# Fitting a minibinder to a HEPN domain protein

The site on this RiboL-PSP-HEPN domain-containing protein from *Teredinibacter turnerae* poses a problem of mixed chemistry. Its helices present aromatic and aliphatic side chains interspersed with polar and charged ones. A binder must cover the oily surface without stranding a charge or hydrogen-bonding group away from water. Ours is an 86-residue minibinder that lays two helices along the site.

Target sequence: MAEKIFNKKIASTDGDVDKIGNINAARQSLYGSTFVSAIACFEQALDEYCIMLAKKEGSPWRPSDLKDRGIKRSIKFLKKAFGRALSESQEPWITIFALIGLRNHIVHFGSTLTDSSEHLKLYKSLSNEDYVTFKDVICFNVTQLEKVFRIIMNGFHNFTGTRGS

Starting binder: MSDDFDDESDEEKLEKVKEKLEELQELQREFQRDLQRAFPIQIRKIENGEDGPEETREFNREIFEILRKFLEKKAEVVSEILDILL

The two are predicted to dock like this:
């Protein structure tokens, strides 16, 4: 697996701190880009589901008629066009919106942390639930990425009504 | 002087890294295509009422397999880039 490849690479450095630092920076770039892609694919999946519903039900509304973007637009469309009672104030949506905020931070600032009080609230909840680690920078491991995928899959099933909600 | 160098020029190293970066980009597109294939298939099953517990478990399993394969393949290419640069 990916962790084995990086751990073998680190072991081959014979303790060279600079080389270990470079290997870890490359690993975090990989995991960070994977995280960003996961959120993007999830946003696209929800949008595609909304488009399918609009066509099937003959809705006069299209998702593109709404001003919001991404997952917020998809949720708003589901509520307005189909009257679904999806609660953004409950899980999995509390965590998913925090993850979207983290994605937006990474896109704008990379892995660098800021002093915003809003960022502190966002990061505290995600770190407490072990979706991400904050040291000097924003860090992921494979287990945390798997948790991210698990919660967005729960979001997908909640959104589509699949898992007996 | 020449004995102290791998005499691969900086230009040759840069070209090798460019090729690996293109490979990473192709892996990223493959990851996106695999997800973009898997989700619409599941959406169609949901539309048709064919999304029972077994189909849902298979879909979840497929998504995690796509993730695991992508991470492994990309880590291999990143490791090769590090071999060139380090």
């Amino acid at each position: 697996m990916a962790e084995k490849i990086f751990n073998k690479k680190i072991a081959s450095t014979d303790g060279d701190v600079d080389k270990i630092g470079n290997i870890n920076a490359a690993r975090q770039s990989l995991y960070g880009s994977t995280f960003v892609s996961a959120i993007a694919c999830f946003e696209q999946a929800l949008d595609e589901y909304c488009i399918m519903l609009a066509k099937k039900e003959g809705s006069p509304w299209r998702p593109s008629d709404l001003k919001d973007r991404g997952i917020k637009r998809s949720i708003k469309f589901l509520k307005k066009a189909f009257g679904r009672a999806l609660s953004e104030s409950q899980e999995p949506w509390i965590t998913i919106f925090a993850l979207i905020g983290l994605r937006n931070h990474i896109v704008h600032f990379g892995s660098t942390l800021t002093d915003s009080s809003e960022h502190l609230k966002l990061y505290k909840s995600l770190s407490n639930e072990d979706y991400v680690t904050f040291k000097d920078v924003i860090c992921f491991n494979v287990t945390q990425l798997e948790k991210v995928f698990r919660i967005i899959m729960n979001g997908f099933h909640n959104f589509t009504g699949t898992r007996g909600s | 002087m020449s004995d102290d160098f791998d005499d691969e020029s900086d230009e040759e190293k840069l070209e090798k890294v460019k090729e690996k970066l293109e490979e990473l980009q192709e892996l990223q597109r493959e990851f996106q295509r695999d997800l973009q294939r898997a989700f619409p298939i599941q959406i169609r099953k949901i539309e048709n009422g064919e999304d029972g517990p077994e189909e849902t478990r298979e879909f979840n399993r497929e998504i995690f397999e796509i993730l695991r394969k992508f991470l492994e393949k990309k880590a291999e290419v990143v490791s090769e880039i590090l071999d060139i640069l380090l």

The structures are predicted, and the binding outcomes are computed from them rather than measured. Each mutant is built on the running best, initially the starting binder, and compared with it. Mutations always belong to the binder, and target residues are marked as such.

## Isoleucine 43 to lysine, isoleucine 46 to valine, phenylalanine 59 to tyrosine, leucine 82 to phenylalanine

Engineered into the running best, these mutations greatly loosen predicted binding. Positions 43, 46 and 59, spread over both helices, all lose hold of target Phe156, suggesting that a shared hydrophobic cluster comes apart. Far along the second helix, Phe82 adds target Asn22 to the leucine's contacts, but the set is dropped.

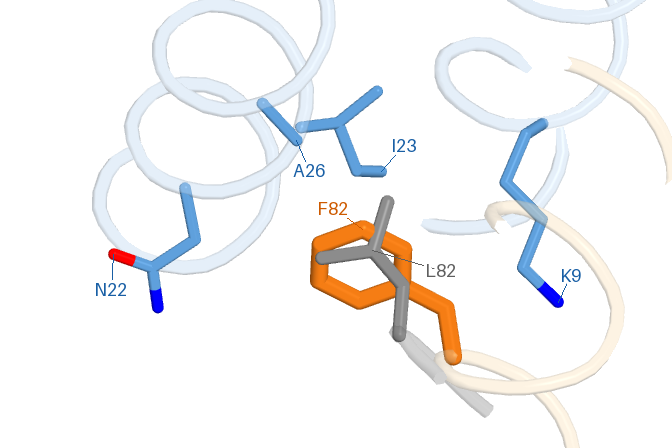
Leucine 82 to phenylalanine beside target Lys9, Asn22, Ile23 and Ala26, with the old side chain gray, the new orange and the target blue. Only one of the repeated predictions is pictured each time, with dashes for its possible hydrogen bonds; a bond that most other predictions lack is treated as absent in the text.

## Phenylalanine 39 to tryptophan, phenylalanine 59 to tyrosine, lysine 74 to valine

Owing to these mutations, the modelled complex weakens sharply. Trp39, on the first helix, trades target Met153 for Phe42. Tyr59 only grazes target His157, where phenylalanine met three residues, and Val74 cannot make lysine's hydrogen bond to target Ser33.

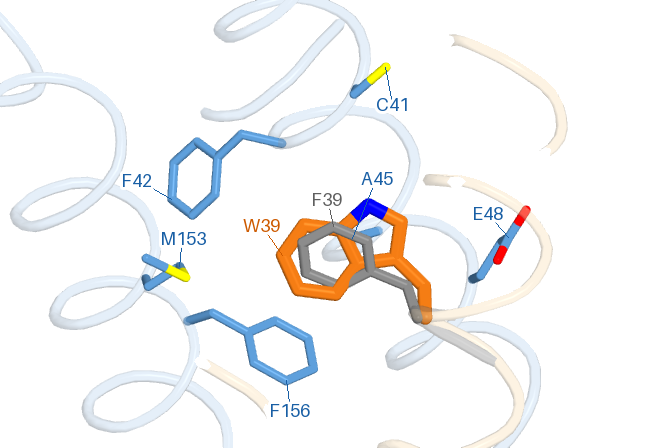
Phenylalanine 39 to tryptophan among target Cys41, Phe42, Ala45, Met153 and Phe156.

## Phenylalanine 31 to alanine, isoleucine 43 to leucine, glutamate 47 to arginine, phenylalanine 59 to tyrosine

This mutant's predicted interaction loses much strength against the running best. Ala31, on the first helix, is too short to replace the ring against target Ser37 and Phe149. Leu43 keeps only target Tyr49, Arg47 leaves target Met52, and Tyr59 again misses target Phe156. Leucine is as oily as isoleucine, so shape may matter at 43.

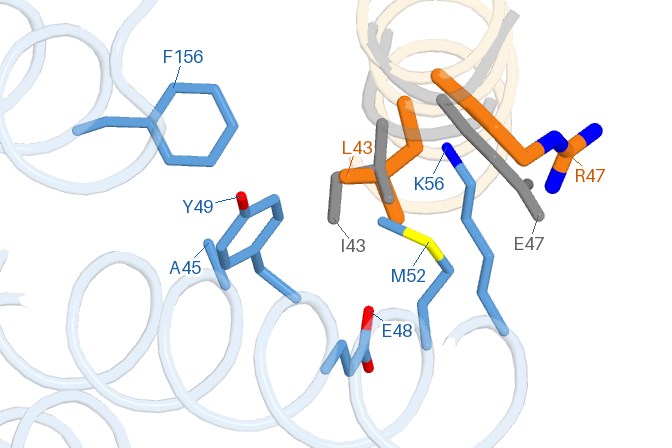
Isoleucine 43 to leucine and glutamate 47 to arginine near target Glu48, Tyr49, Met52, Lys56 and Phe156.

## Isoleucine 46 to glutamate, phenylalanine 59 to asparagine, isoleucine 63 to glutamate, serine 79 to glutamate

Introduced together, these mutations loosen predicted binding substantially. Glu46 and Asn59 make no lasting contact, while Glu79 picks up target Ile5. Glu63 still lies against target Phe149 and Met153, which is probably costly because a carboxylate gives up water there for nonpolar neighbors.

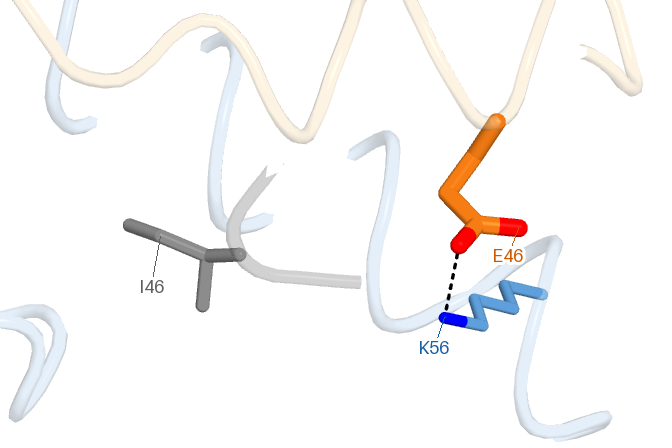
Isoleucine 46 to glutamate with target Lys56, the old binder superimposed on the new pose.

## Arginine 57 to threonine, phenylalanine 59 to tyrosine, leucine 86 to tyrosine

With these mutations, the computed complex weakens greatly. Position 57 stays off the target, and the terminal Tyr86 exchanges target Ile23 for Lys19 and a hydrogen bond to Asn22. Tyr59 retains only target His157. Its recurring loss of target Phe156 suggests that the added hydroxyl fits poorly, although it never appears alone.

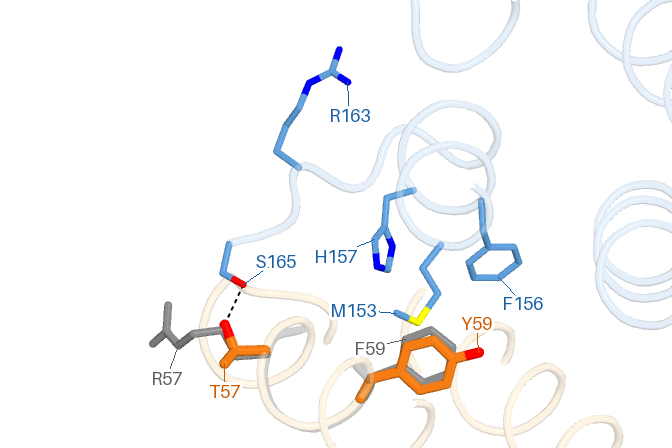
Phenylalanine 59 to tyrosine and arginine 57 to threonine near target Met153, Phe156, His157 and Arg163.

## Glutamine 28 to histidine, aspartate 51 to threonine, isoleucine 63 to valine

The interaction made by this mutant is predicted to roughly keep the strength of the running best. His28 preserves the hydrogen bond to target Ser37, Val63 still covers target Phe149 and Met153, and the loop residue Thr51 remains marginal. Conserved chemistry seems to be tolerated, but the running best stays unchanged.

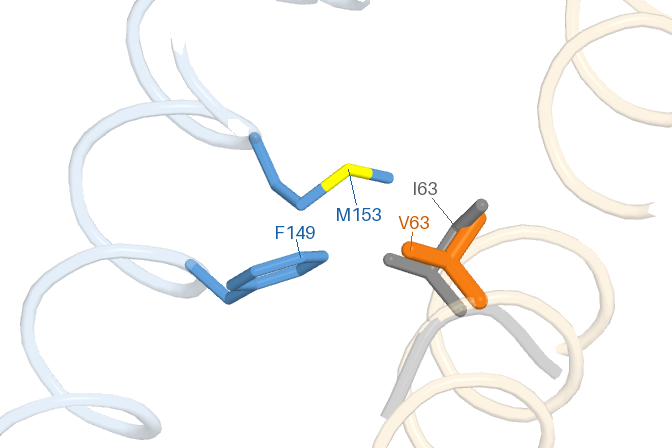
Isoleucine 63 to valine against target Phe149 and Met153.

## Glutamine 28 to leucine, glutamate 47 to lysine, arginine 68 to asparagine, glutamate 72 to serine

Built into the running best, these mutations loosen predicted binding. Leu28 has no polar group to bond with target Ser37, one plausible cause. Lys47 retains glutamate's contacts, including a backbone hydrogen bond to target Lys56, while Asn68 and Ser72 merely brush the target.

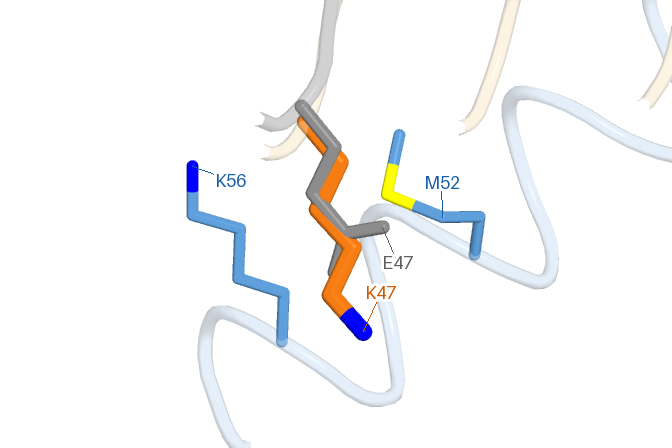
Glutamate 47 to lysine beside target Met52 and Lys56.

## Glutamine 28 to arginine, glutamine 42 to aspartate, leucine 71 to aspartate, glutamate 72 to threonine

Owing to this set, the modelled complex weakens markedly. Leu71, on the second helix, lay against target Tyr31, Thr34, Val142 and Leu145, and aspartate abandons them all. Arg28 loses the bond to target Ser37, and Asp42 stays peripheral. Asp71 and Thr72 form hydrogen bonds to the target's N-terminal backbone, apparently too little compensation.

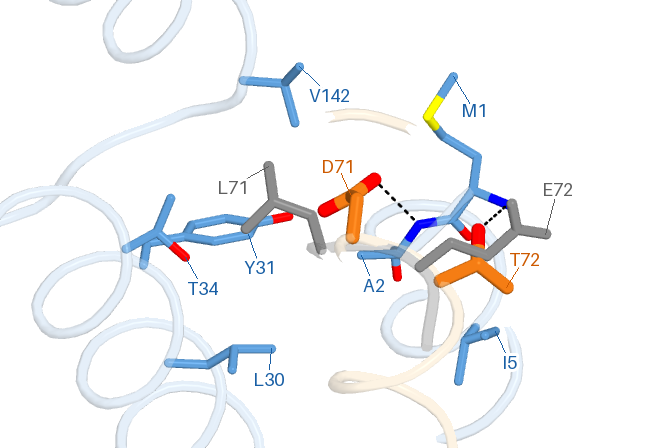
Leucine 71 to aspartate and glutamate 72 to threonine near target Met1, Ala2, Tyr31, Thr34 and Val142.

## Phenylalanine 39 to isoleucine, phenylalanine 59 to isoleucine, arginine 68 to glutamate

This mutant's computed interaction loses strength against the running best. Ile39 loses target Met153 and Ile59 scarcely reaches it, so hydrophobicity alone seems not to replace these rings. Glu68 also brings a negative charge close to target Glu146.

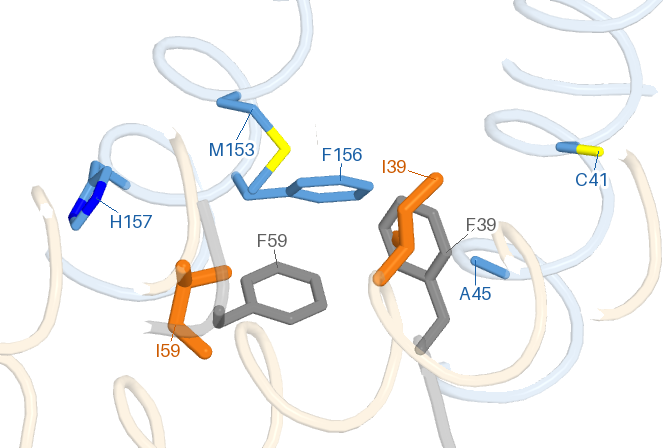
Phenylalanines 39 and 59 to isoleucine around target Ala45, Met153, Phe156 and His157.

## Leucine 35 to arginine, phenylalanine 39 to valine, alanine 75 to asparagine, glutamate 76 to glutamine

Engineered into the running best, these mutations severely loosen predicted binding. No reliable bound arrangement emerges, so the new contacts cannot explain the result. Previously, Leu35 covered target Cys41 and Ala75 sat against target Ala2 and Phe6. Larger polar groups may suit neither place.

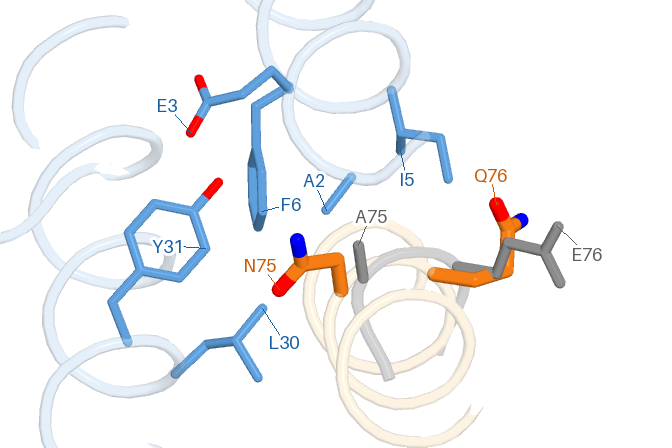
Alanine 75 to asparagine and glutamate 76 to glutamine, overlaid on the earlier pose near target Ala2, Ile5 and Phe6.

## Isoleucine 63 to valine, lysine 74 to arginine, valine 78 to leucine, leucine 82 to phenylalanine

Owing to these mutations, the predicted complex strengthens, and all four are carried forward as the new running best. Leu78 reaches beyond target Phe6 to Ala26 and Leu30. One helical turn later, Phe82 adds target Lys9 and Asn22 to Ile23 and Ala26. Val63 keeps its partners, while Arg74 lacks the hydrogen bond to target Ser33.

Fuller packing toward the end of the second helix is the likely gain, though no mutation is isolated. Phe82 also appeared in the first mutant, a reminder that a set's outcome is no verdict on each member.

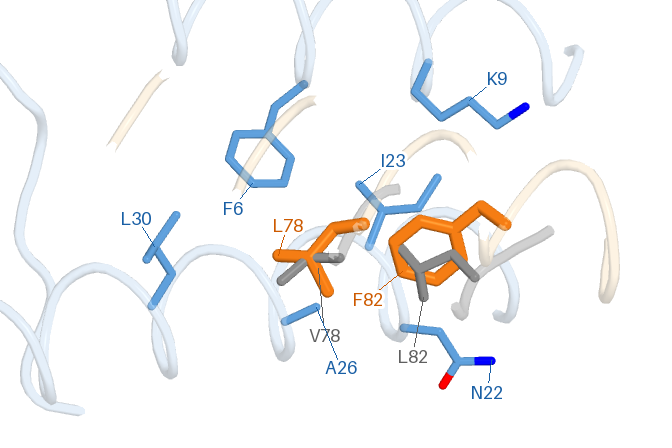
Leucine 82 to phenylalanine and valine 78 to leucine against target Phe6, Lys9, Asn22, Ile23, Ala26 and Leu30.

## Glutamate 47 to aspartate, leucine 67 to alanine, leucine 71 to tyrosine

The modelled interaction of this mutant loses considerable strength against the running best. Ala67 gives up target Glu146, and Tyr71 retains only target Val142 from leucine's patch, turning toward target Ala2. Asp47 gains a salt bridge with target Lys56, which apparently cannot repay the lost packing.

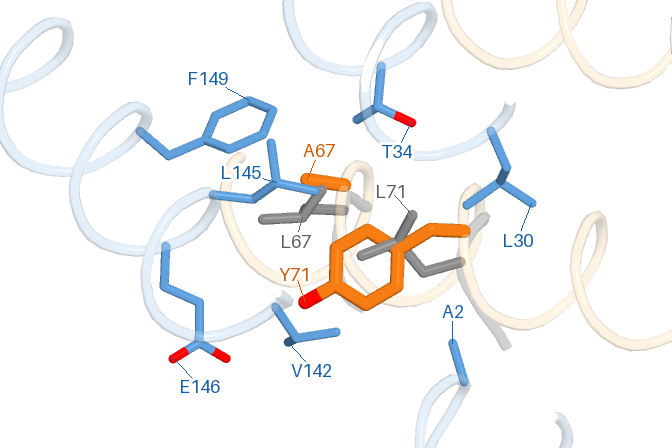
Leucine 71 to tyrosine and leucine 67 to alanine near target Ala2, Thr34, Val142, Leu145, Glu146 and Phe149.

## Serine 79 to arginine, phenylalanine 82 to glutamine, aspartate 83 to arginine, leucine 86 to methionine

Placed in the running best, these mutations roughly preserve predicted binding. None of the four holds the target, and the salt bridge from Asp83 to target Lys9 disappears. However, the binder shifts, pairing Glu11 with target Lys19 and Leu14 with target Ile23. These contacts may compensate, so the tie does not show that the old ones are dispensable. The set is not kept.

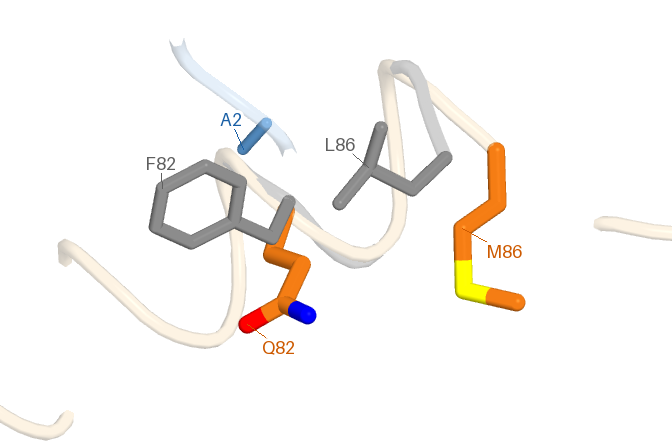
Phenylalanine 82 to glutamine and leucine 86 to methionine with target Ala2, the old binder superimposed on the new pose.

## Isoleucine 46 to asparagine, aspartate 51 to arginine, leucine 78 to isoleucine

With these mutations, the computed complex stays about as strong as before. Asn46 exchanges packing on target Phe156 and Thr160 for a hydrogen bond to the latter. Ile78 loses target Ala26, Arg51 remains marginal, and Glu47 gains a salt bridge with target Lys56. Gains and losses seem to balance, and the running best stands.

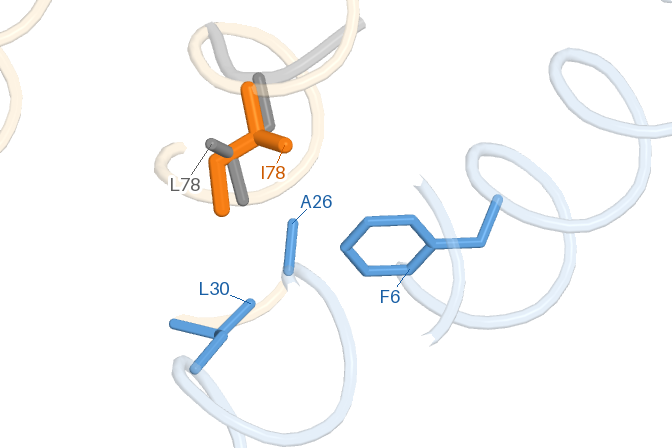
Leucine 78 to isoleucine beside target Phe6, Ala26 and Leu30.

## Phenylalanine 31 to threonine, phenylalanine 39 to valine, glutamate 76 to isoleucine, phenylalanine 82 to tyrosine

This mutant's predicted interaction falls far below the strength of the running best. Thr31 loses touch with the target, Val39 keeps only target Ala45, and Tyr82 only target Ile23. Ile76 simply retains target Ile5. The first helix also loses hydrogen bonds to target Ser37 and Gln44, perhaps because its rings helped position it.

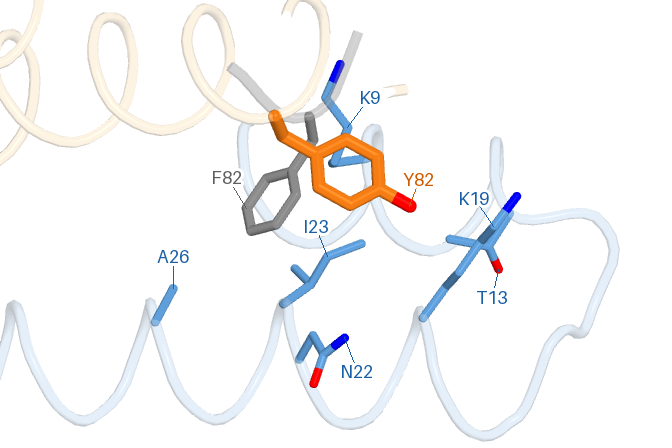
Phenylalanine 82 to tyrosine near target Lys9, Asn22, Ile23 and Ala26.

## Phenylalanine 31 to isoleucine, leucine 35 to isoleucine, phenylalanine 59 to tryptophan, alanine 75 to leucine

Engineered into the running best, these mutations greatly loosen predicted binding. Ile31 makes no stable contact and Trp59 loses target Met153, though Ile35 adds target Phe149. Leu75 leaves target Ile5 and Phe6 for Glu3 and Arg27, suggesting that it outgrows alanine's niche.

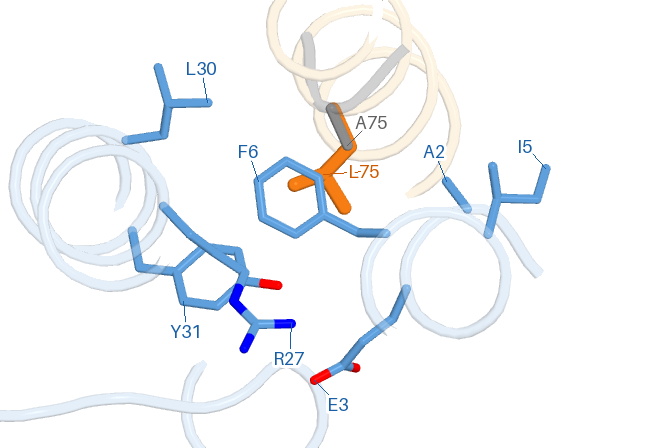
Alanine 75 to leucine among target Ala2, Glu3, Ile5, Phe6 and Arg27.

## Aspartate 51 to threonine, phenylalanine 64 to methionine, leucine 67 to phenylalanine

Owing to these mutations, the modelled complex strengthens, and all three are kept. Phe67 extends leucine's coverage of target Glu146 and Phe149 to Thr34 and Leu145. The flexible Met64 trades target Phe149 for Met153, while Thr51 only skims target Thr162. Moving the ring one turn along the helix plausibly fills this surface better, but the contributions cannot be separated.

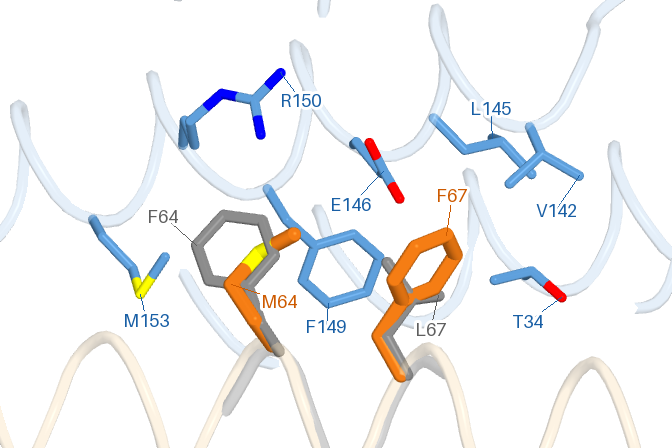
Leucine 67 to phenylalanine and phenylalanine 64 to methionine against target Thr34, Leu145, Glu146, Phe149 and Met153.

## What this target wants from a binder

That last mutant is the best overall, with a confidently modelled interface and stronger predicted binding than the start. It carries Thr51, Val63, Met64, Phe67, Arg74, Leu78 and Phe82.

Final binder: MSDDFDDESDEEKLEKVKEKLEELQELQREFQRDLQRAFPIQIRKIENGETGPEETREFNREVMEIFRKFLEKRAEVLSEIFDILL

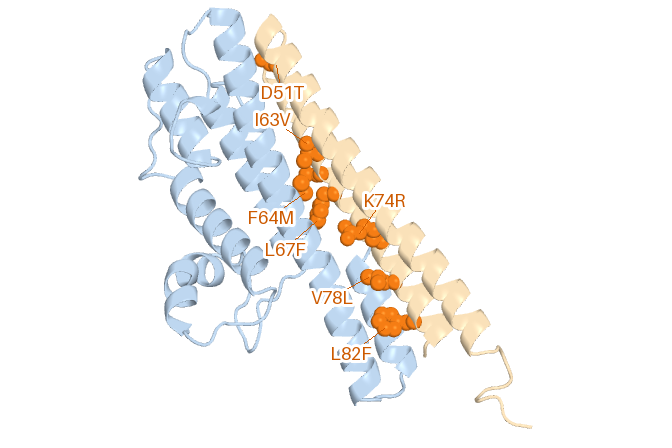
The final complex, with the target pale blue, the binder pale orange and side chains that differ from the start as orange spheres.

The predictions favor well-fitted hydrophobic side chains along both helices, although every inference rests on grouped mutations. Binder Phe39, Ile43 and Phe59 surround target Phe156, while Phe31 and Leu35 cover the area near target Ser37 and Cys41. On the second helix, the models favor valine or isoleucine at 63, methionine at 64 paired with phenylalanine at 67, leucine at 71 and a small alanine at 75. Leu78 and Phe82 extend the packing toward target Ala26 and Ile23.

Among polar contacts, they favor a hydrogen-bonding side chain at 28, glutamine or histidine, for target Ser37. Loop position 51 appears permissive. They disfavor replacing the phenylalanines at 31, 39 and 59, even with other aromatics at the latter two, as well as putting charges at 35, 43, 63 or 71, enlarging 75, or giving up central packing for a peripheral polar bond.